Scientist: The target is the bleomycin resistance protein from Actinomycetes.

Target sequence: MANEVTIPLLPCASIDEVAEFYVMLGFTVTYRQYRPNAYLSVRREEINLHFFGIPGYEPAESYSSCLIQVEDPRELYEAFALGMRAVYGQVLLTGIPRMTRPRRDGFLFVDPGGNWIRVVPAVREREPSRNGLTRALRNAVTLAGSHGAERQALKILEGALVRETHASEEERESALEFRDELLERLGLHG

Starting minibinder sequence: SVENVFEFQGKFYTQTFDKEILKSSASVKQFIVDGIEKAGNDASLLPDSLLQEIAEMLIEEYKKQ

Here is the predicted structure of the unmutated complex.
């Protein structure tokens, strides 16, 4: 079994500025060195990032980037956004640092070193679904996390409950449970 | 000699490495571990791969002198 791990090693002008930013996002500083050269290590769960401080480094001219595959990019985005709102009063959409709004394919943030960090859904081997009910439930859950989309989520889920005649009892119970939750959110009785 | 100034587990460390310590990465790593544990912190929380990288940085800095 392959257990190889890659840790990005990224440039910055100030390891203290970078450390402050990543702590705001919920990372922990695991090591910070000032001499013989500036070096920083931060960690959040299994995300490990290291940084070298380069005097005079210009973040706006950086081409440094990495891609982080996570199971749930939206969940991570919401954690990062919470941190940004707590410190900046808002999510910064322009400049350095900044973070884009989440999309189906994930999101991007730019740290104070000018590093472009792309957060995308992990490509993992998953058990094939033999029916669309589990897929419809996942889509409904995702949609219901969006403002004002609960009716669309309910429509998708109810349609799938009718069409997916081969779903397991466990899959049906999960779908029905979430359907009932959506009905409650919308003030509808079923 | 080479100086290492770092923060780990909320404490700041200043260590000075002479040429005898800098002869190998193993001796440098042990010197760092000893300093952290003498300060009352848990050196096992510093991954060995990072510790090795730190040791190599110190040895390389010495070679530049």
């Amino acid at each position: 079994m392959a257990n190889e791990v890659t840790i990005p090693l990224l440039p910055c002008a100030s390891i203290d500025e970078v450390a402050e930013f990543y702590v705001m996002l919920g990372f922990t500083v695991t090591y910070r060195q000032y001499r013989p050269n500036a070096y920083l290590s931060v960690r959040r769960e299994e995300i490990n990032l290291h940084f070298f401080g380069i005097p005079g480094y210009e973040p706006a001219e950086s081409y440094s980037s990495c891609l982080i595959q996570v199971e749930d990019p939206r969940e991570l985005y919401e954690a990062f956004a919470l941190g940004m709102r707590a410190v900046y009063g808002q999510v910064l959409l322009t400049g350095i640092p900044r973070m884009t709004r989440p999309r189906r394919d994930g999101f991007l943030f730019v740290d104070p070193g000018g590093n472009w960090i792309r957060v995308v859904p992990a490509v993992r081997e998953r058990e094939p679904s033999r029916n669309g009910l589990t897929r419809a439930l996942r889509n409904a859950v995702t949609l219901a996390g969006s403002h004002g989309a609960e009716r669309q989520a309910l429509k998708i889920l109810e349609g799938a409950l009718v069409r997916e005649t081969h779903a397991s009892e466990e899959e049906r119970e999960s779908a029905l449970e979430f359907r009932d939750e959506l009905l409650e959110r919308l003030g509808l009785h079923g | 000699s080479v100086e290492n100034v770092f923060e780990f587990q909320g404490k700041f460390y200043t260590q000075t490495f002479d040429k005898e310590i800098l002869k190998s990465s193993a001796s440098v790593k042990q010197f760092i571990v000893d300093g952290i544990e003498k300060a009352g912190n848990d050196a096992s929380l510093l991954p060995d791969s990072l510790l090795q990288e730190i040791a190599e940085m110190l040895i390389e800095e010495y070679k530049k002198q």

Colleague: All structures and binding effects discussed here are computed predictions, with no measurements behind them.

Scientist: The first mutant is E3D+F8L, both in the binder's first strand. Glu3 forms a salt bridge with the target's Arg35, and Phe8 grazes the target's Thr30. What happens?

Colleague: It comes out behind in the prediction, so the starting design remains the reference. Asp3 only brushes the target's Arg35 and Pro36, while Leu8 keeps a faint contact with Thr30. Aspartate is one carbon shorter than glutamate and may be unable to reach the arginine, though either replacement could be responsible for the loss.

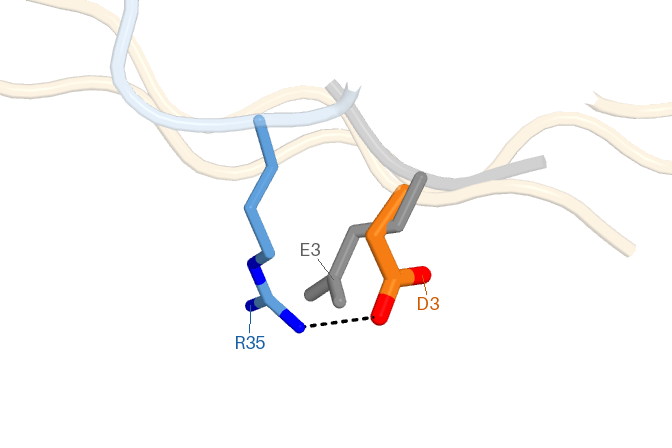
E3D beside the target's Arg35, with the old side chain gray, the new one orange and target residues blue. Dashes in these pictures mark polar contacts in a single prediction; a bond that most other predictions lack is treated as absent in the text.

Scientist: What about E7M+F8L? The binder's Glu7 pairs with the target's Arg32 through both a backbone hydrogen bond and a salt bridge, and Phe8 again lies just against Thr30.

Colleague: That is a large predicted loss, and the model cannot place the binder reliably. Methionine has no charge to offer Arg32, so a missing salt bridge is a plausible cause. But Phe8 changes too, and neither replacement is tested alone.

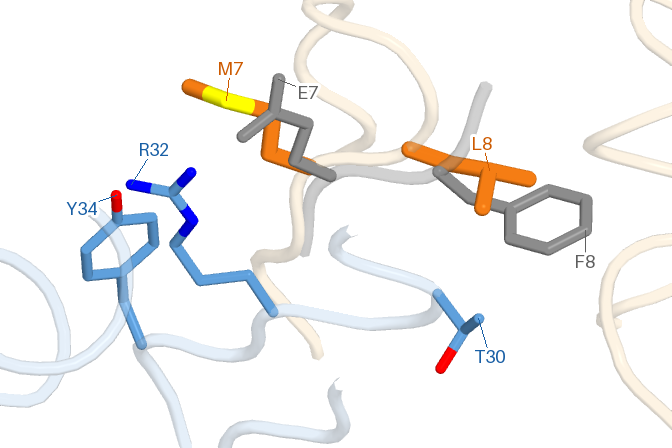
E7M+F8L with the target's Thr30, Arg32 and Tyr34.

Scientist: Next is Q15L+A39S. Gln15 is in the binder's second strand and Ala39 in its first helix, and neither has a lasting contact with the target.

Colleague: The pair is favored by the calculation and becomes the reference. Leu15 and Ser39 make no consistent target contact either, so the interface doesn't explain the gain. An effect on the binder's own fold is possible, but I can't assign it to one replacement.

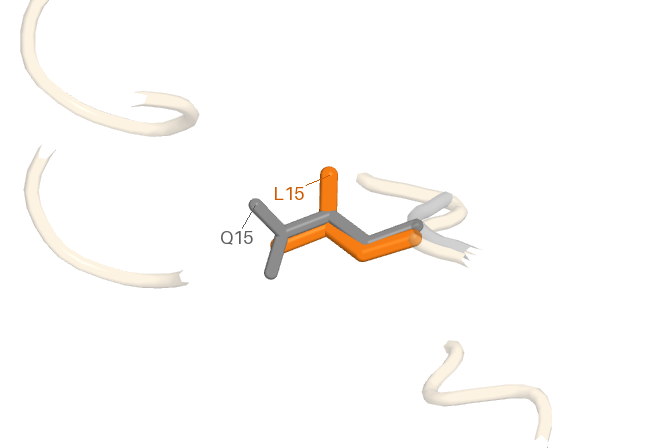
Q15L, with no target residue near enough to be drawn.

Scientist: How does I54V fare? Ile54, in the binder's second helix, rests against the target's Tyr31.

Colleague: The prediction is essentially unchanged, and the reference stays. Val54 still meets Tyr31, although the binder's neighboring Glu53 loses its hydrogen bond and packing with the target's Tyr39. Valine is branched and nonpolar like isoleucine, which seems enough here. The result also suggests that those Glu53 contacts contribute little.

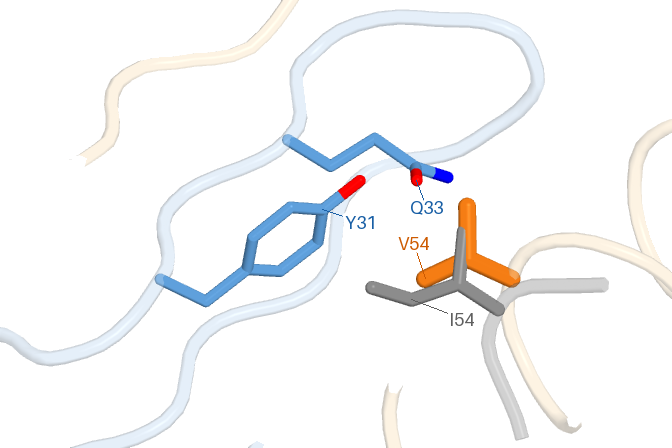
I54V with the target's Tyr31 and Gln33.

Scientist: And F6Y? Phe6, in the binder's first strand, lies against the target's Tyr31 and Gln33.

Colleague: The mutant is far less likely to bind, by the model, and no dependable arrangement of the complex emerges. Tyrosine adds only a hydroxyl. My inference is that the ring sits in a snug space, where that group either clashes or is buried without a hydrogen-bond partner.

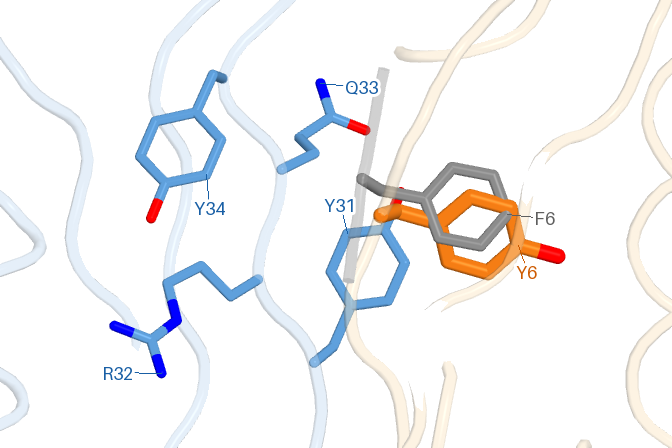
F6Y with the target's Tyr31, Arg32, Gln33 and Tyr34.

Scientist: Then comes E53D, in the second helix. In the reference, Glu53 lies along the target's Tyr39 and hydrogen-bonds to it.

Colleague: The calculation strongly disfavors it, leaving the binder's position uncertain. Aspartate keeps the charge but has less nonpolar chain to lay against the ring, and it draws that charge closer to the helix. It is also a poorer helix former. Any of these could contribute.

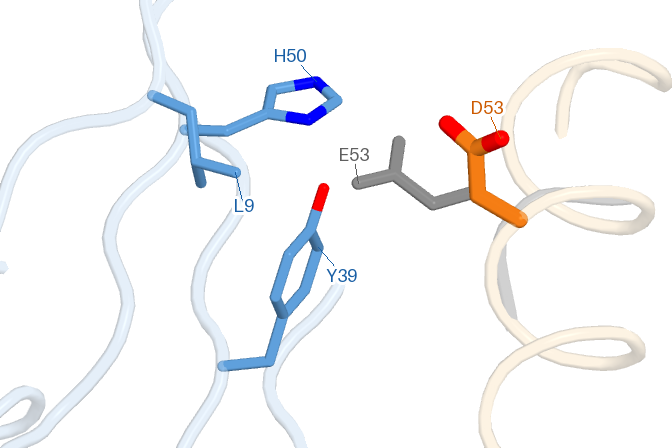
E53D with the target's Leu9, Tyr39 and His50.

Scientist: What does E53I do at the same position, where glutamate has that hydrogen bond and packing with Tyr39?

Colleague: It gives a predicted gain, and this mutant is the new reference, keeping Q15L+A39S. Ile53 touches Tyr39 only lightly, and the binder's Phe12 loses its packing against the target's Tyr34, so added contact doesn't account for it. Taken with aspartate, it suggests that a charge is costly beside this aromatic surface and that the hydrogen bond is dispensable.

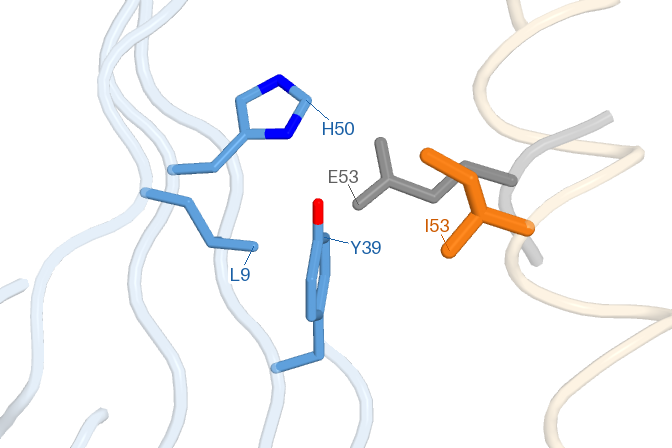
E53I with the target's Leu9, Tyr39 and His50.

Scientist: Now E7H+L50R. Glu7 has its backbone hydrogen bond and salt bridge to the target's Arg32, while Leu50, in the binder's second helix, nestles against the target's Tyr31 and Tyr39.

Colleague: This one comes out far behind in the prediction, with no trustworthy placement on the target. Histidine cannot supply the negative charge for Arg32, and arginine puts a long, charged side chain where leucine covers the tyrosines. Both look unhelpful, but their effects can't be separated.

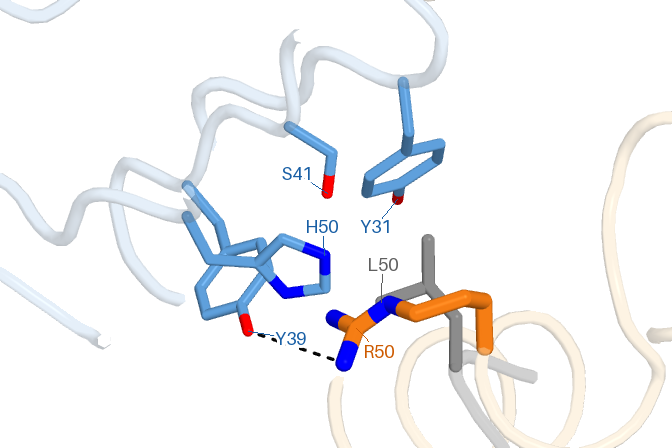
L50R with the target's Tyr31, Tyr39, Ser41 and His50.

Scientist: Leu46, in the loop before the binder's second helix, also contacts the target's Tyr31. What is the result for L46F?

Colleague: A large predicted loss. Phe46 still reaches Tyr31, but the binder shifts on the target, and its Leu50 leaves the target's Tyr39 and picks up Ser41. The larger ring probably can't fit without displacing the neighboring helix from its better seat.

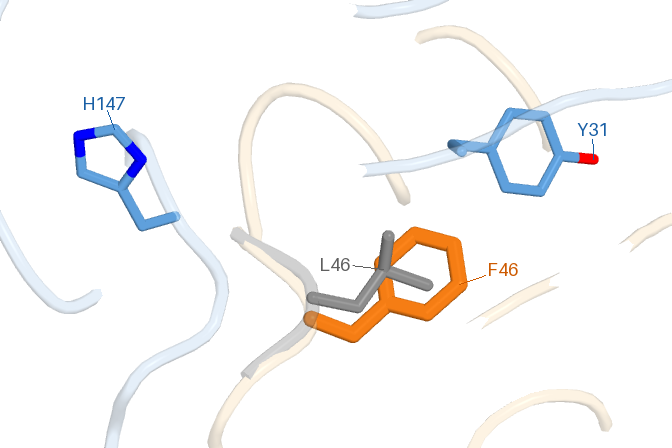
L46F with the target's Tyr31 and His147, the old binder overlaid on the new pose.

Scientist: Consider N4S+M57N. Asn4, in the binder's first strand, hydrogen-bonds to the target's Gln33 and to the backbone of Arg35. Met57, in the second helix, leans on the target's Tyr39.

Colleague: The combination is disfavored by the calculation. Ser4 keeps the bond to the Arg35 backbone but loses Gln33, and Asn57 hardly reaches Tyr39. Elsewhere the binder's Val2 gains contact with the target's Pro36, and its Phe12 regains Tyr34, without making up the difference. Reduced nonpolar cover on Tyr39 may be the cost, though the serine could share the blame.

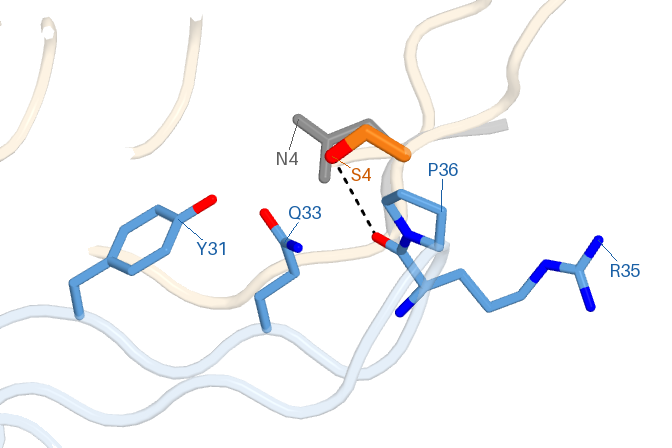
N4S with the target's Tyr31, Gln33, Arg35 and Pro36.

Scientist: What about N4R alone, starting from the same asparagine bonded to Gln33 and the Arg35 backbone?

Colleague: By the model, it is much less likely to bind, and the complex has no well-defined geometry. Arginine brings length and positive charge close to the target's Arg35, so repulsion or crowding is a reasonable guess.

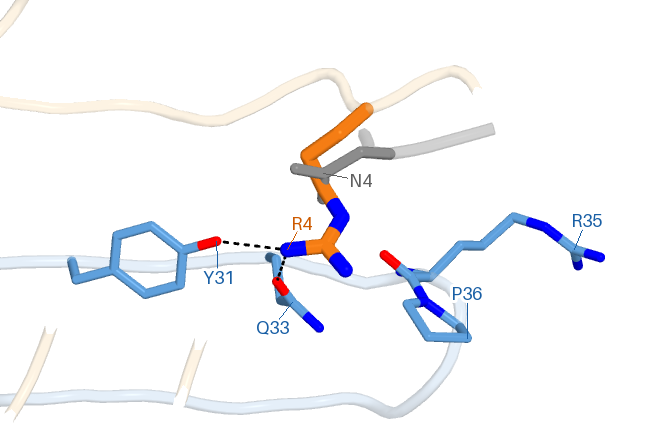
N4R with the target's Tyr31, Gln33, Arg35 and Pro36.

Scientist: The next replacement is V5D. The binder's Val5 makes backbone hydrogen bonds with the target's Tyr34 and Arg35, and its side chain touches both.

Colleague: It falls behind the reference in the prediction. Asp5 keeps the backbone bonds, still lies against Arg35 and adds a salt bridge to it, while the binder's Glu3 also gains packing there. However, the side-chain contact with Tyr34 is gone. Valine suits a strand much better than aspartate does, and that preference, together with the lost packing, probably outweighs the new charge pair.

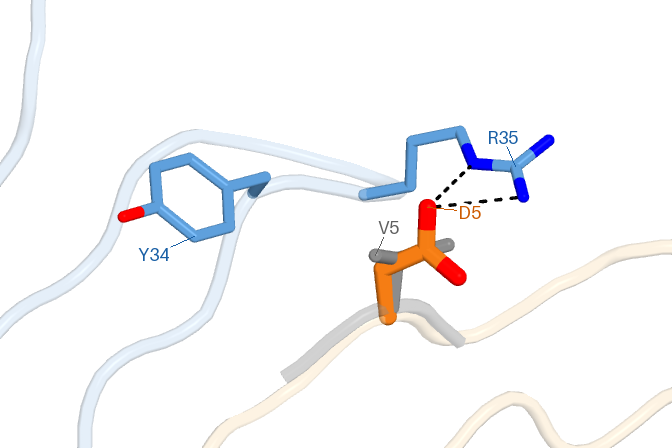
V5D with the target's Tyr34 and Arg35.

Scientist: Back in the second helix, how does I54F do? Ile54 sits against the target's Tyr31.

Colleague: It is heavily disfavored by the calculation. Phe54 contacts both Tyr31 and Tyr39, but the binder's Leu50 loses its hold on both. The ring appears to crowd out its neighbor. Since valine is tolerated, this position seems to suit a compact nonpolar side chain.

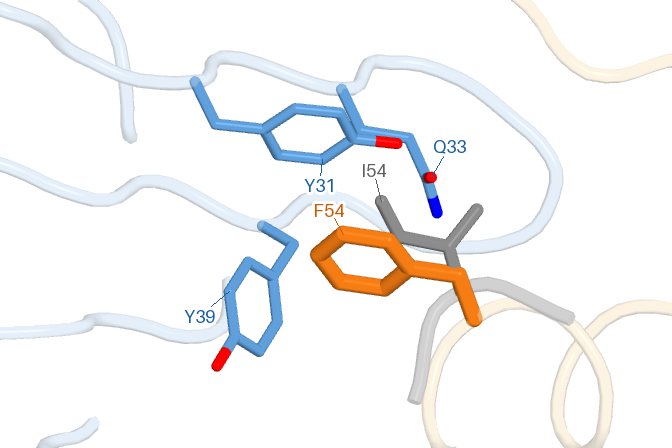
I54F with the target's Tyr31, Gln33 and Tyr39.

Scientist: And N4L? The reference still has Asn4, with its hydrogen bonds to the target's Gln33 and the backbone of Arg35.

Colleague: Leucine comes out ahead in the prediction, so N4L joins Q15L+A39S+E53I in the reference. Leu4 gives up those hydrogen bonds and fits against Gln33 instead. It is close to asparagine in size and cheaper to remove from water. A medium, nonpolar side chain may therefore suit this spot, which is consistent with the losses for arginine and for the mutant containing serine.

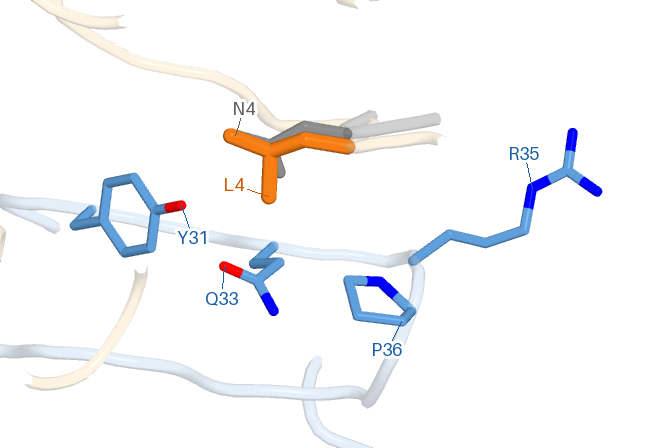
N4L with the target's Tyr31, Gln33, Arg35 and Pro36.

Scientist: What happens with P47S+D48E? Pro47 is in the binder's loop and Asp48 begins its second helix, and neither keeps in contact with the target.

Colleague: There is no clear predicted gain or loss, and the reference is kept. Ser47 and Glu48 also form no stable contact with the target. Serine can cap a helix and glutamate preserves the charge, so the local structure probably changes little.

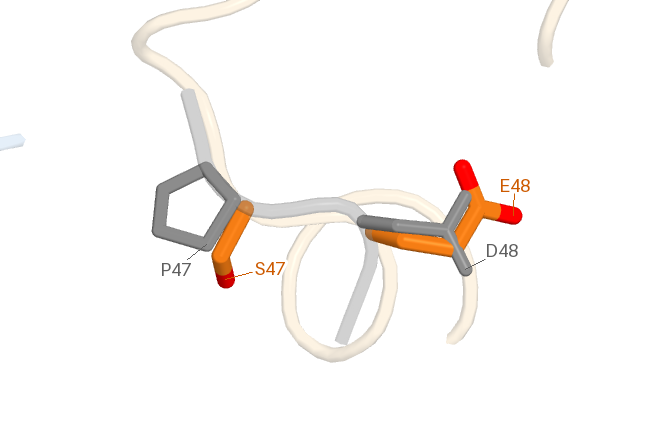
P47S+D48E, with no target residue close enough to show.

Scientist: And P47S by itself, replacing only that proline, which has no regular target partner?

Colleague: It comes out level in the prediction, so the reference retains proline. Ser47 makes no persistent target contact. The loop apparently doesn't need proline's rigidity, and the previous result is unlikely to hide two opposing effects.

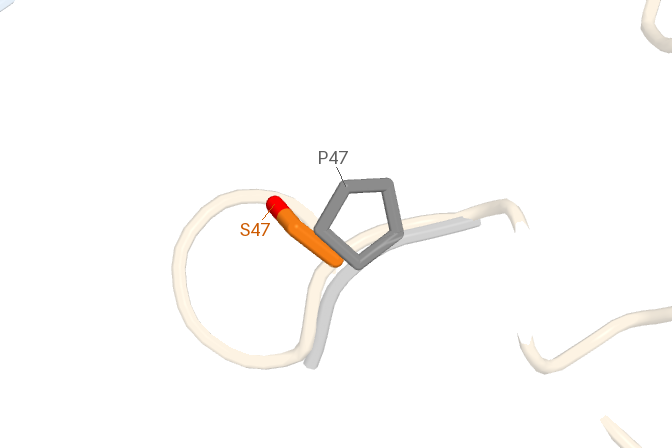
P47S, with no target residue within drawing range.

Scientist: What about F8N? Phe8, in the binder's first strand, only skims the target's Thr30 and Tyr31.

Colleague: The predicted loss is large, even though Asn8 forms a hydrogen bond to the backbone of Thr30. The target contacts alone don't explain that. The phenylalanine ring may support the binder's own fold or shield the edge of the interface. Both earlier mutants containing F8L also lose in the prediction, so that replacement may not be harmless either.

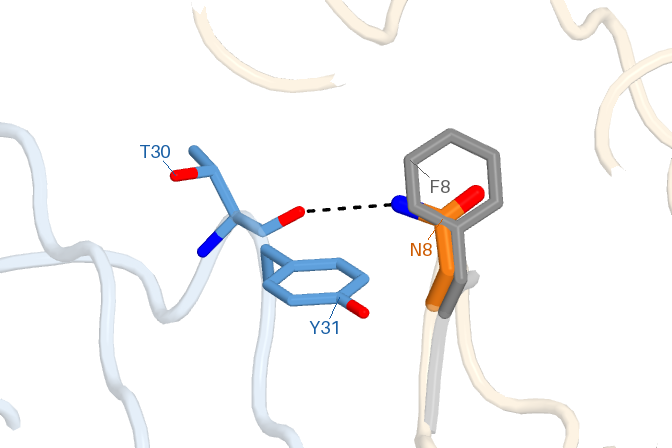
F8N with the target's Thr30 and Tyr31.

Scientist: Which design is best overall?

Colleague: The one carrying N4L+Q15L+A39S+E53I. It comes out far ahead of the starting design in the prediction, with a confidently modelled interface in which Ile53 rests on the target's Tyr39 and Phe12 is back against its Tyr34.

Final sequence: SVELVFEFQGKFYTLTFDKEILKSSASVKQFIVDGIEKSGNDASLLPDSLLQIIAEMLIEEYKKQ

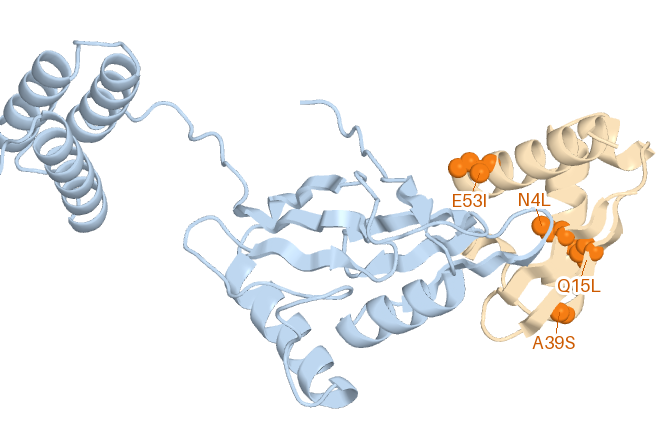
The whole final complex, with the target pale blue, the binder pale orange and side chains that differ from the start as orange spheres.

Scientist: So what does this target want from a binder?

Colleague: The predictions favor a strand that pairs with the target's backbone at Arg32, Tyr34 and Arg35, through the binder's Glu7 and Val5. The best design keeps glutamates at binder positions 3 and 7 for Arg35 and Arg32, although they are only ever changed alongside another residue. Along that strand, the model prefers leucine at 4, valine at 5 and phenylalanine at 6 and 8.

The predictions also favor nonpolar side chains of moderate size over the target's Tyr31 and Tyr39, supplied by the binder's Leu46, Leu50, Ile53, Met57 and either isoleucine or valine at 54. The binder's Phe12 meets the target's Tyr34, and its Leu58 and Glu61 meet Pro36, but those positions are untested.

On the binder, the calculations argue against phenylalanine at 46 or 54, tyrosine at 6, arginine at 4, aspartate at 5 or 53, and asparagine at 8. Here they favor well-fitted nonpolar packing over an extra hydrogen bond or salt bridge gained at its expense.